The target is a CARD domain-containing protein from the carp subfamily Cyprininae, possibly just one domain of it. The binder is a 125-residue nanobody, numbered sequentially along its chain.

Target sequence: VNKNQGKKDLKIQKYVEFVDTHYEALLQRVTSVMPITDKLYESKKLTWEAYSKITKATSKKTQMRELLNAVKSGGPAVKSAFYEVLQEIEPDVIQELEGKARLGKQIKKAIYLNLMHFQL

Starting nanobody: QVQLQESGGGLVQAGGSLRLSCAASGHSISDYNVGWFRQAPGKEREFVGAISRYGGSTSYADSVKDRFTISRDNAKNTVYLEMNNLKPEDTAVYYCAASRFMLEFLRKPEFYLYWGQGTQVTVSS

Predicted complex (target, then binder):
């Protein structure tokens, strides 16, 4: 039980980090805003106020901004649910953003290792 | 913003059939749940039925259940109301309307964002 809980906690932390890290890219890249919103509301991850605000927004950009604001303010459980729903509906967005993030970490690591090499 | 236009109304004898179309322009109908309402002279606008943007899920008023069918054709950007076994009490102006609210909210007109102009259906006895 503790082993499975520890593994689930690491998975949740990854999903939370994804949302926080990619906020601006998600705003620009996600297109299926209302399918995601509907699923989050059905699973009780959005309040009525948030659902209504997203649903009434007049542009897709505003809809996505309101969705992301609700997700960010909803905490780890809501961020994790958002990741899972996004993976189901637009897996290519997650795949590309996680690929770019991994490359960025590899570049930063390589720069850091080169700096330590020159110091030695 | 989506614009909606109904067509296919007219005069039909009781027991007959009619198919109404709700054509969308300016935006894709695939982004919206669509409802049909009707209004007879001197009466309030009445819910007829609605269809989800996620495929074939539908909801109907009891008075039209099993006689009316709503379908959507996203490729033609159109929603249809197929009316069978028509009765004189079905006489009304029929409106289509679009919403992003989920299907369970769509019996009430206040949850619809955009409305068509209406098409007259007259069922003679």
């Amino acid at each position: 039980v503790n082993k499975n809980q520890g593994k689930k906690d690491l998975k949740i932390q990854k999903y939370v980090e994804f949302v926080d890290t990619h906020y601006e890219a998600l705003l620009q890249r996600v297109t299926s805003v209302m399918p995601i919103t509907d699923k989050l509301y059905e699973s009780k991850k959005l309040t009525w106020e948030a659902y209504s605000k997203i649903t009434k927004a007049t542009s897709k950009k505003t809809q996505m901004r309101e969705l992301l604001n609700a997700v960010k303010s909803g905490g780890p459980a809501v961020k994790s649910a958002f990741y899972e729903v996004l993976q189901e509906i637009e897996p290519d967005v997650i795949q590309e953003l996680e690929g770019k993030a991994r490359l960025g970490k590899q570049i930063k690591k390589a720069i850091y290792l080169n700096l330590m090499h020159f110091q030695l | 913003q989506v614009q909606l236009q109904e067509s296919g109304g007219g005069l039909v004898q009781a027991g007959g059939s009619l198919r109404l179309s709700c054509a969308a322009s300016g935006h894709s109908i695939s982004d919206y749940n669509v409802g049909w309402f009707r209004q007879a002279p001197g009466k309030e606008r009445e819910f007829v039925g609605a269809i989800s943007r996620y495929g074939g899920s539908t909801s109907y008023a009891d008075s039209v259940k099993d006689r009316f069918t709503i379908s959507r054709d996203n490729a033609k950007n159109t929603v249809y109301l197929e009316m069978n076994n028509l009765k004189p009490e079905d006489t009304a102006v029929y409106y289509c309307a679009a919403s992003r609210f989920m299907l369970e909210f769509l019996r009430k007109p206040e949850f619809y964002l955009y409305w068509g102009q209406g098409t007259q259906v007259t069922v003679s006895s």

The site is a helical surface that includes the target's Met34, Pro35, Asp38, Tyr41, Glu42, Trp48, Tyr51, Ser52, Thr55, Lys56, Lys60 and Gln63. All structures and binding changes here are computed predictions, not observations. Each mutant is built on and compared with the template, the best design up to that point.

## Phe101 to valine

Replacing phenylalanine 101 with valine probably leaves the binder holding the target less tightly. In the template this CDR3 ring lies against the target's Trp48, Tyr51, Ser52, Thr55 and Lys56. The mutant cannot be placed reliably, but valine is presumably too small to cover that patch.

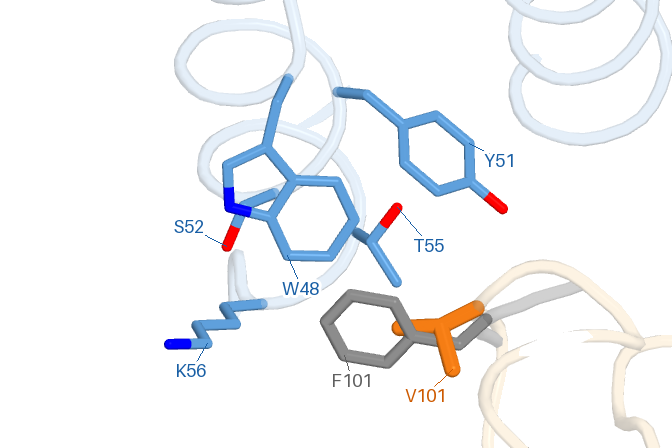
Phenylalanine 101 (old side chain, gray) to valine (new, orange), overlaid on the template's pose, with target Trp48, Tyr51, Ser52, Thr55 and Lys56 in blue. In every panel, a dashed line is a polar contact in that particular model; the description keeps to bonds found in a majority of the models.

## Met102 to glycine

The methionine 102 to glycine mutant is predicted to underperform the template. Met102, in CDR3, rests against the target's Asp38, Tyr41, Glu42 and Tyr51, and its backbone hydrogen-bonds to Tyr51. The mutant's pose is uncertain; glycine likely empties this space and loosens the loop.

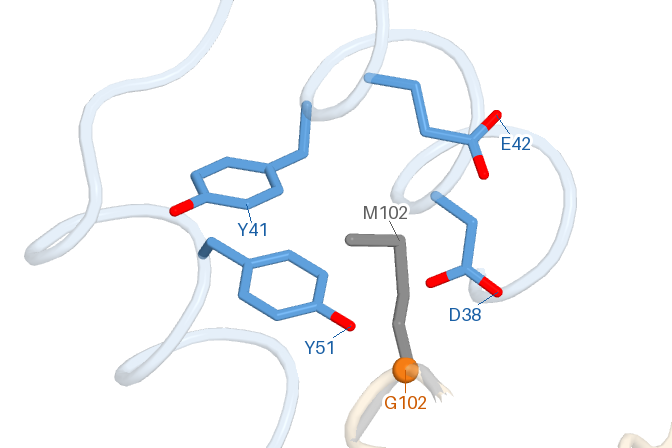
Methionine 102 to glycine, overlaid on the template's pose, with target Asp38, Tyr41, Glu42 and Tyr51.

## Phe105 to tryptophan

For phenylalanine 105 to tryptophan, the computed change in binding is a decrease. Phe105, also in CDR3, sits against the target's Tyr41 and Trp48. No dependable pose emerges for the mutant, whose larger ring system may not fit beside these aromatics.

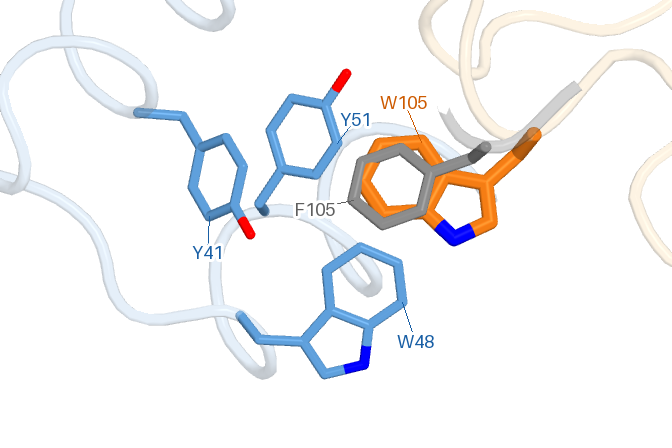
Phenylalanine 105 to tryptophan, with target Tyr41, Trp48 and Tyr51.

## Met102 to leucine

With methionine 102 to leucine, predicted binding improves on the template. Leucine keeps methionine's packing partners and the backbone hydrogen bond to the target's Tyr51, while the binder's Arg100 slips off target Gln63. These contacts do not explain the gain, though leucine may fill the same space with less flexibility. This mutant becomes the template.

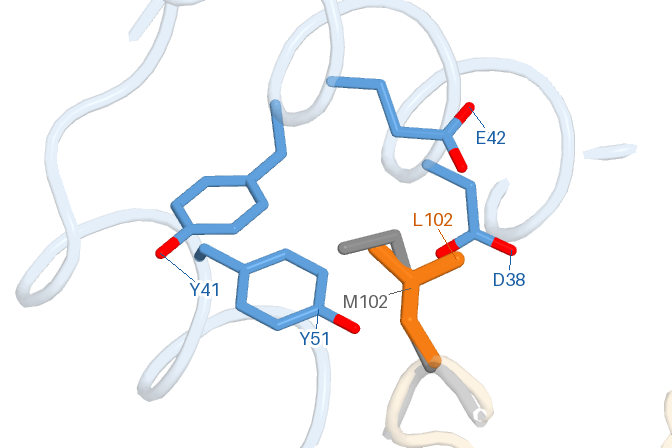
Methionine 102 to leucine, with target Asp38, Tyr41, Glu42 and Tyr51.

## Arg53 to asparagine, Leu102 to histidine

Together, arginine 53 to asparagine and leucine 102 to histidine probably leave the binder gripping far less tightly, and its placement is unclear. Asparagine lacks the charge for the salt bridge between Arg53, in CDR2, and the target's Asp38. Histidine brings a polar ring to where leucine packs. Either could be responsible.

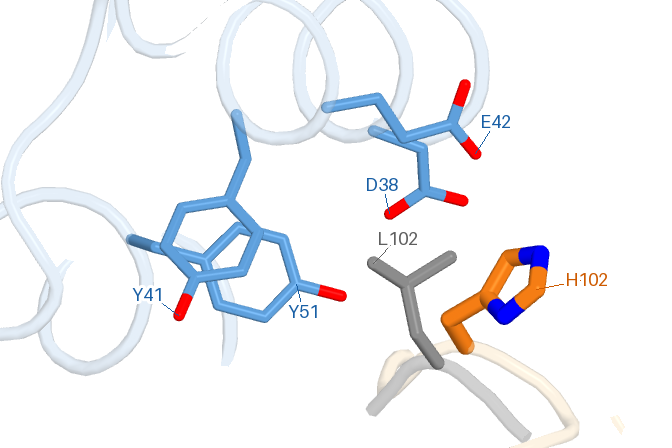
Leucine 102 to histidine, with target Asp38, Tyr41, Glu42 and Tyr51.

## Arg100 to tyrosine

The arginine 100 to tyrosine mutant is expected to outperform the template. In CDR3, Arg100 touches the target's Met34 and hydrogen-bonds to the backbone of Thr55 and Ala57. Tyrosine gives up those bonds but lies against Met34, Thr55 and Gln63, and the binder's Asp31, in CDR1, gains a salt bridge to target Lys60. The broader packing and new bridge plausibly outweigh the loss. Tyr100 is carried forward.

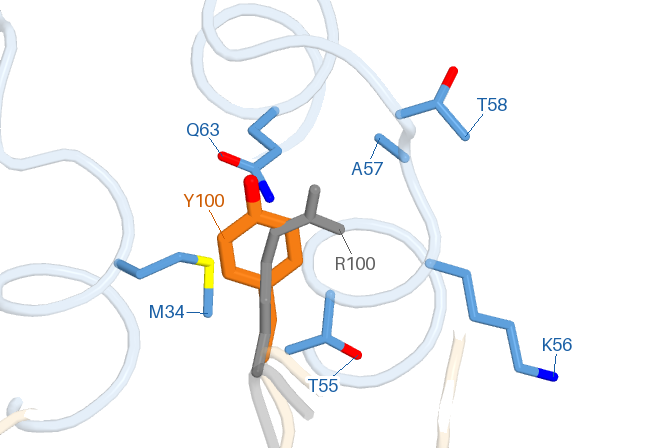
Arginine 100 to tyrosine, with target Met34, Thr55, Ala57 and Gln63.

## Phe105 to isoleucine, Tyr114 to asparagine

For phenylalanine 105 to isoleucine with tyrosine 114 to asparagine, the modelled change is a large drop in binding. In this template Phe105 meets the target's Tyr41, Trp48 and Tyr51, whereas Tyr114, in CDR3, only grazes Thr58. The mutant has no trustworthy pose. Lost aromatic packing is a candidate cause, but Tyr114 might also support the loop.

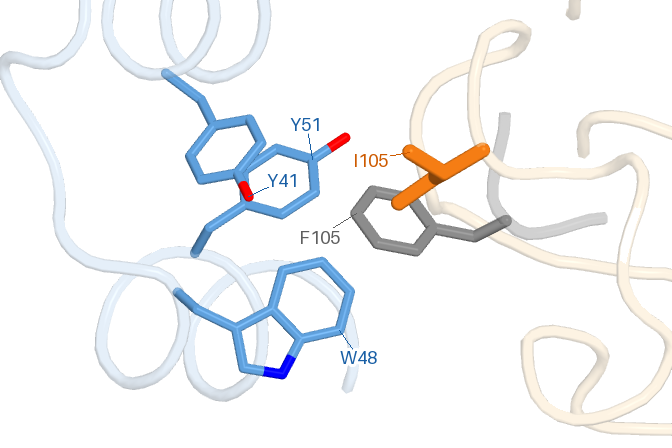
Phenylalanine 105 to isoleucine, with target Tyr41, Trp48 and Tyr51.

## Tyr100 to isoleucine

With tyrosine 100 to isoleucine, predicted binding is greatly weakened relative to the template. The mutant's position on the target is unresolved. Isoleucine is shorter and branches near the backbone, so it may fail to span the target's Met34, Thr55 and Gln63 as tyrosine does.

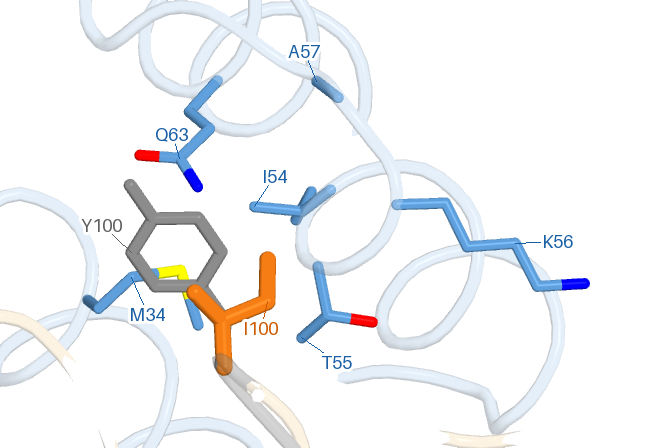
Tyrosine 100 to isoleucine, overlaid on the template's pose, with target Met34, Thr55 and Gln63.

## Tyr100 to glutamine, Leu113 to methionine

Combining tyrosine 100 to glutamine with leucine 113 to methionine probably makes the binder hold much more tightly. Glutamine stays against the target's Met34, drops the Thr55 contact and hydrogen-bonds to Gln63, where tyrosine only packed. CDR3 residue 113 just brushes Thr55 before and after, and the binder's Phe105 loses touch with target Tyr51. The amide pairing is an appealing explanation, but neither replacement is tested alone. Both enter the template.

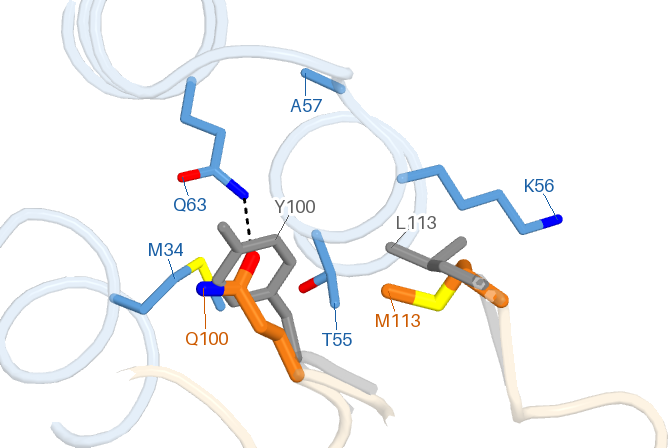
Tyrosine 100 to glutamine and leucine 113 to methionine, with target Met34, Thr55 and Gln63.

## Asp31 to asparagine, Gln100 to valine

The mutant carrying aspartate 31 to asparagine and glutamine 100 to valine is predicted to fall far short of the template. Asparagine removes the charge that pairs with the target's Lys60, and valine's side chain cannot hydrogen-bond to Gln63. The resulting pose is doubtful, and the two effects cannot be separated.

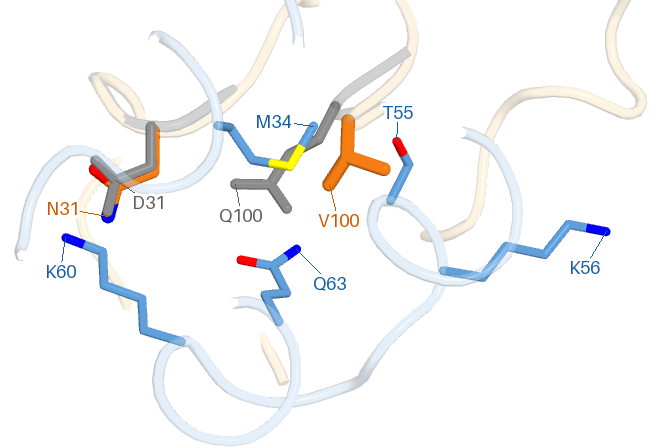
Glutamine 100 to valine and aspartate 31 to asparagine, overlaid on the template's pose, with target Met34, Lys60 and Gln63.

## Arg53 to lysine, Tyr54 to methionine

For arginine 53 to lysine with tyrosine 54 to methionine, computed binding decreases sharply. Lysine keeps the positive charge but loses the bridge to the target's Asp38 and merely skims Met34. Tyr54, also in CDR2, packs against Pro35 and Asp38 and hydrogen-bonds to Asp38; methionine makes no lasting contact. Losing both holds on Asp38 likely accounts for the drop.

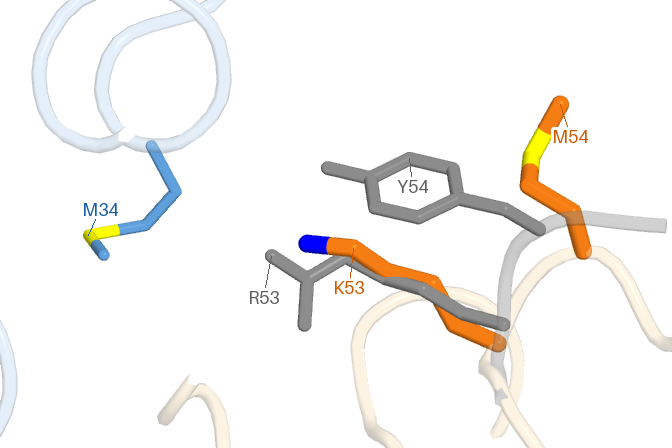
Tyrosine 54 to methionine and arginine 53 to lysine, with the template overlaid on the mutant's pose, near target Met34.

## Tyr54 to isoleucine, Gln100 to valine

With tyrosine 54 to isoleucine and glutamine 100 to valine, expected binding is far weaker than the template's, and no convincing pose is found. Both new side chains are nonpolar, unable to supply the hydrogen bonds to the target's Asp38 and Gln63. How much each matters is unknown.

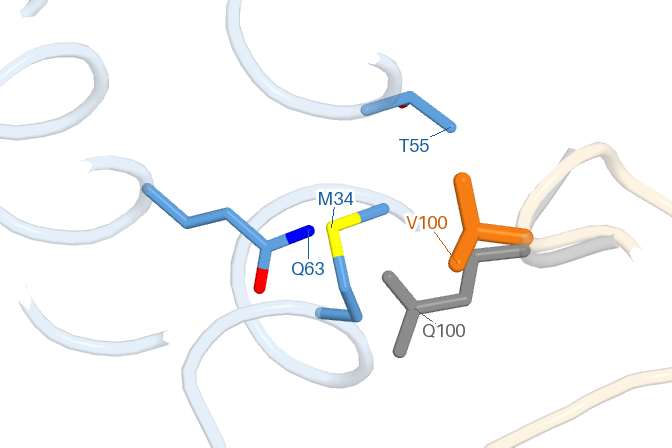
Glutamine 100 to valine, overlaid on the template's pose, with target Met34, Thr55 and Gln63.

## Phe105 to isoleucine

On its own, phenylalanine 105 to isoleucine probably leaves the binder less tightly attached. Isoleucine still touches the target's Trp48 but no longer Tyr41, and the salt bridge from binder Asp31 to target Lys60 disappears. Since tryptophan also fares worse here, phenylalanine's size and flat shape seem to matter beyond hydrophobicity.

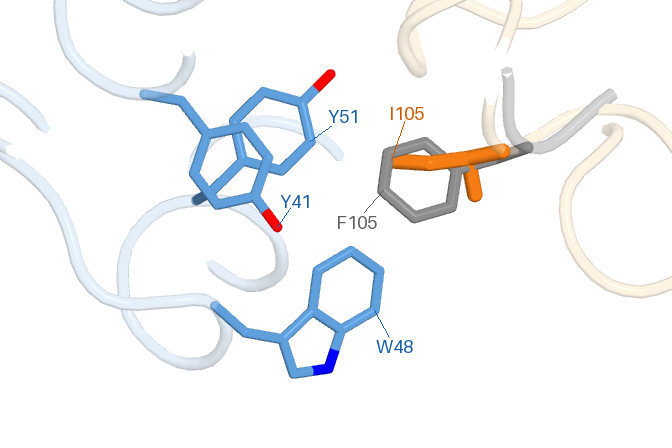
Phenylalanine 105 to isoleucine, with target Tyr41, Trp48 and Tyr51.

## Arg53 to glutamine

The arginine 53 to glutamine mutant is predicted to underperform the template by a wide margin. Shorter and neutral, glutamine loses the salt bridge to the target's Asp38 and finds no stable partner. The neighbouring Tyr54 also stops packing against Asp38. This single replacement suggests that arginine helps seat CDR2 on the acidic side chain.

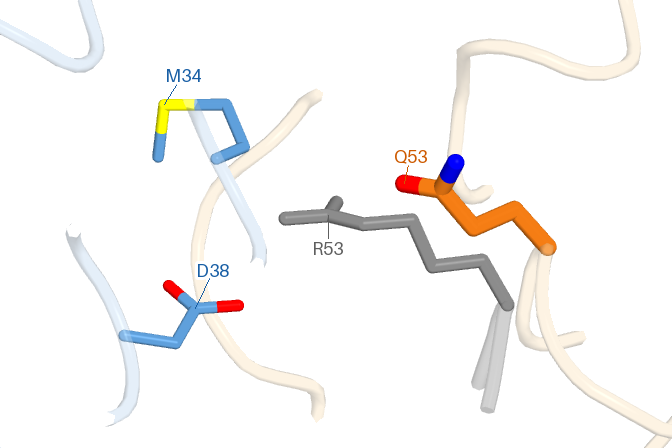
Arginine 53 to glutamine, with target Met34 and Asp38.

## Gln100 to serine

For glutamine 100 to serine, the predicted change is a steep fall in binding. Serine keeps contact with the target's Met34 but loses the hydrogen bond to Gln63, and a new contact between binder Arg53 and Met34 does not compensate. Polarity without reach appears insufficient, consistent with the long arginine, tyrosine and glutamine all serving here.

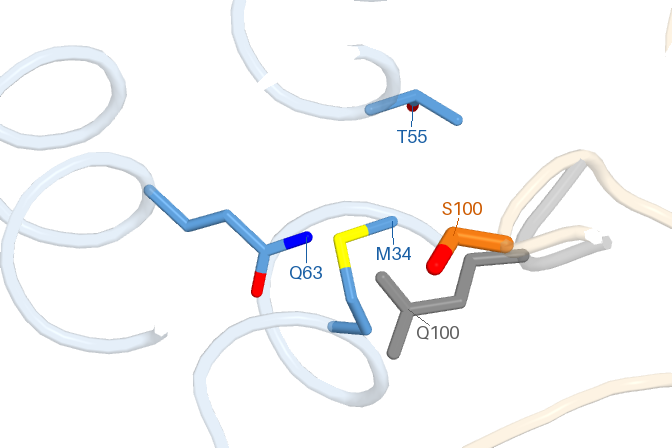
Glutamine 100 to serine, with target Met34, Thr55 and Gln63.

## Tyr54 to leucine, Phe111 to serine

With tyrosine 54 to leucine and phenylalanine 111 to serine, modelled binding is much reduced from the template's. Leucine has no hydroxyl to offer the target's Asp38, and serine removes a CDR3 ring that leans on Trp48. The mutant cannot be positioned with confidence, and either loss may contribute.

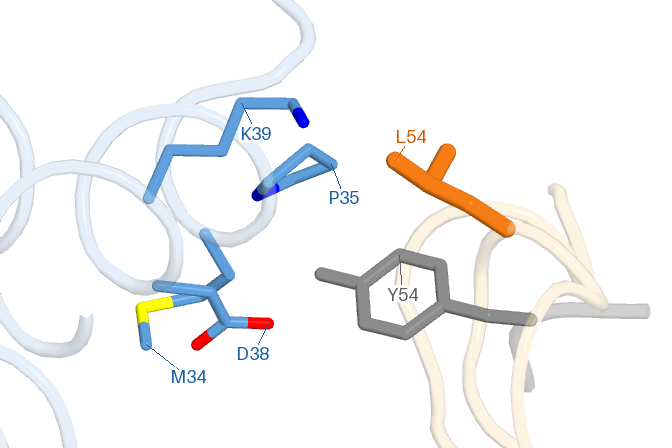
Tyrosine 54 to leucine, with target Met34, Pro35, Asp38 and Lys39.

## Phe101 to glutamine

Changing phenylalanine 101 to glutamine probably leaves the binder far more loosely bound. Its pose is uncertain, but a flexible polar amide seems a poor substitute for a ring beside the target's Trp48 and Tyr51. With the valine result, this points to a need for a broad hydrophobic face.

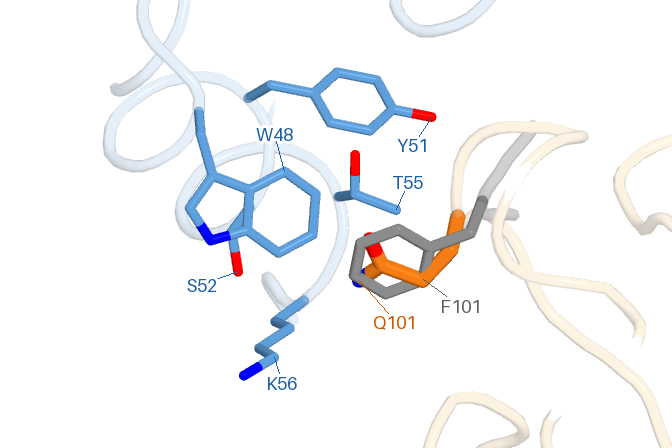
Phenylalanine 101 to glutamine, overlaid on the template's pose, with target Trp48, Tyr51, Ser52, Thr55 and Lys56.

## Tyr54 to leucine, Leu102 to tyrosine

The mutant with tyrosine 54 to leucine and leucine 102 to tyrosine is expected to trail the template badly. Leucine at 54 forfeits the side-chain hydrogen bond to the target's Asp38, while tyrosine at 102 may crowd Tyr41 and Tyr51. With no reliable pose, both explanations remain tentative.

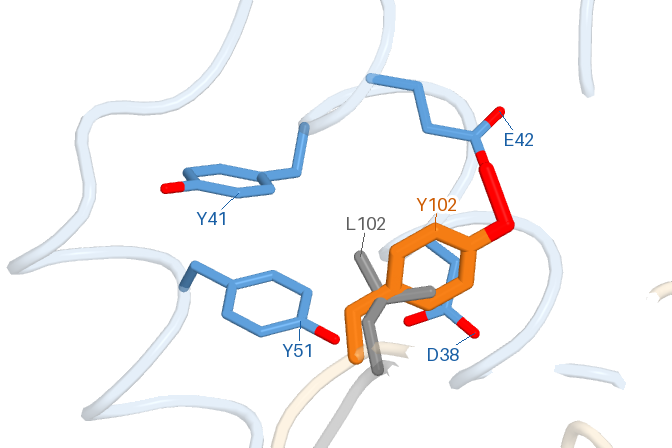
Leucine 102 to tyrosine, with target Asp38, Tyr41, Glu42 and Tyr51.

## The resulting design and the target's preferences

The best design carries arginine 100 to glutamine, methionine 102 to leucine and leucine 113 to methionine. It is predicted to bind far better than the starting nanobody, with a confidently modelled interface.

Final sequence: QVQLQESGGGLVQAGGSLRLSCAASGHSISDYNVGWFRQAPGKEREFVGAISRYGGSTSYADSVKDRFTISRDNAKNTVYLEMNNLKPEDTAVYYCAASQFLLEFLRKPEFYMYWGQGTQVTVSS

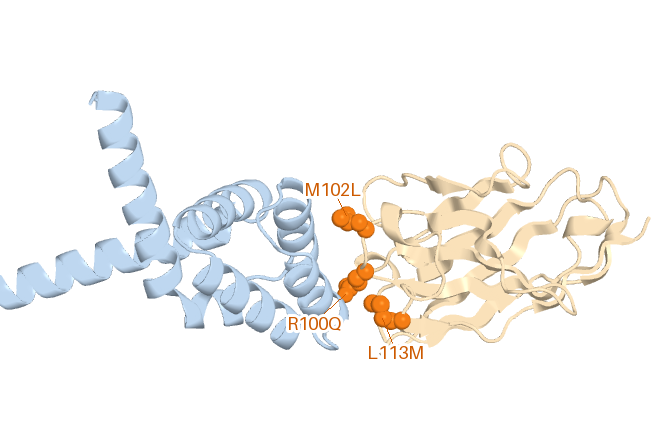
The final complex, with the target pale blue, the binder pale orange and side chains that differ from the start as orange spheres.

The predictions favor a hydrophobic CDR3 core on the target's aromatic patch: Phe101 against Trp48 and Tyr51, Phe105 against Tyr41 and Trp48, and Leu102 among Asp38, Tyr41, Glu42 and Tyr51. The binder's Phe111 adds contact with Trp48.

Around that core, they favor Arg53 and Tyr54 on the target's Asp38, Asp31 opposite Lys60, and a long side chain at 100, preferably glutamine, reaching Met34 and Gln63. Support for Asp31, Tyr54 and Phe111 comes only from contacts and double mutants, and the contribution of Met113 is unresolved.

The predictions argue against a neutral residue at binder position 53, short or beta-branched ones at 100, small or polar ones at 101, glycine at 102, and either tryptophan or isoleucine at 105. Rings at 102 also fare poorly, though only tested alongside another replacement.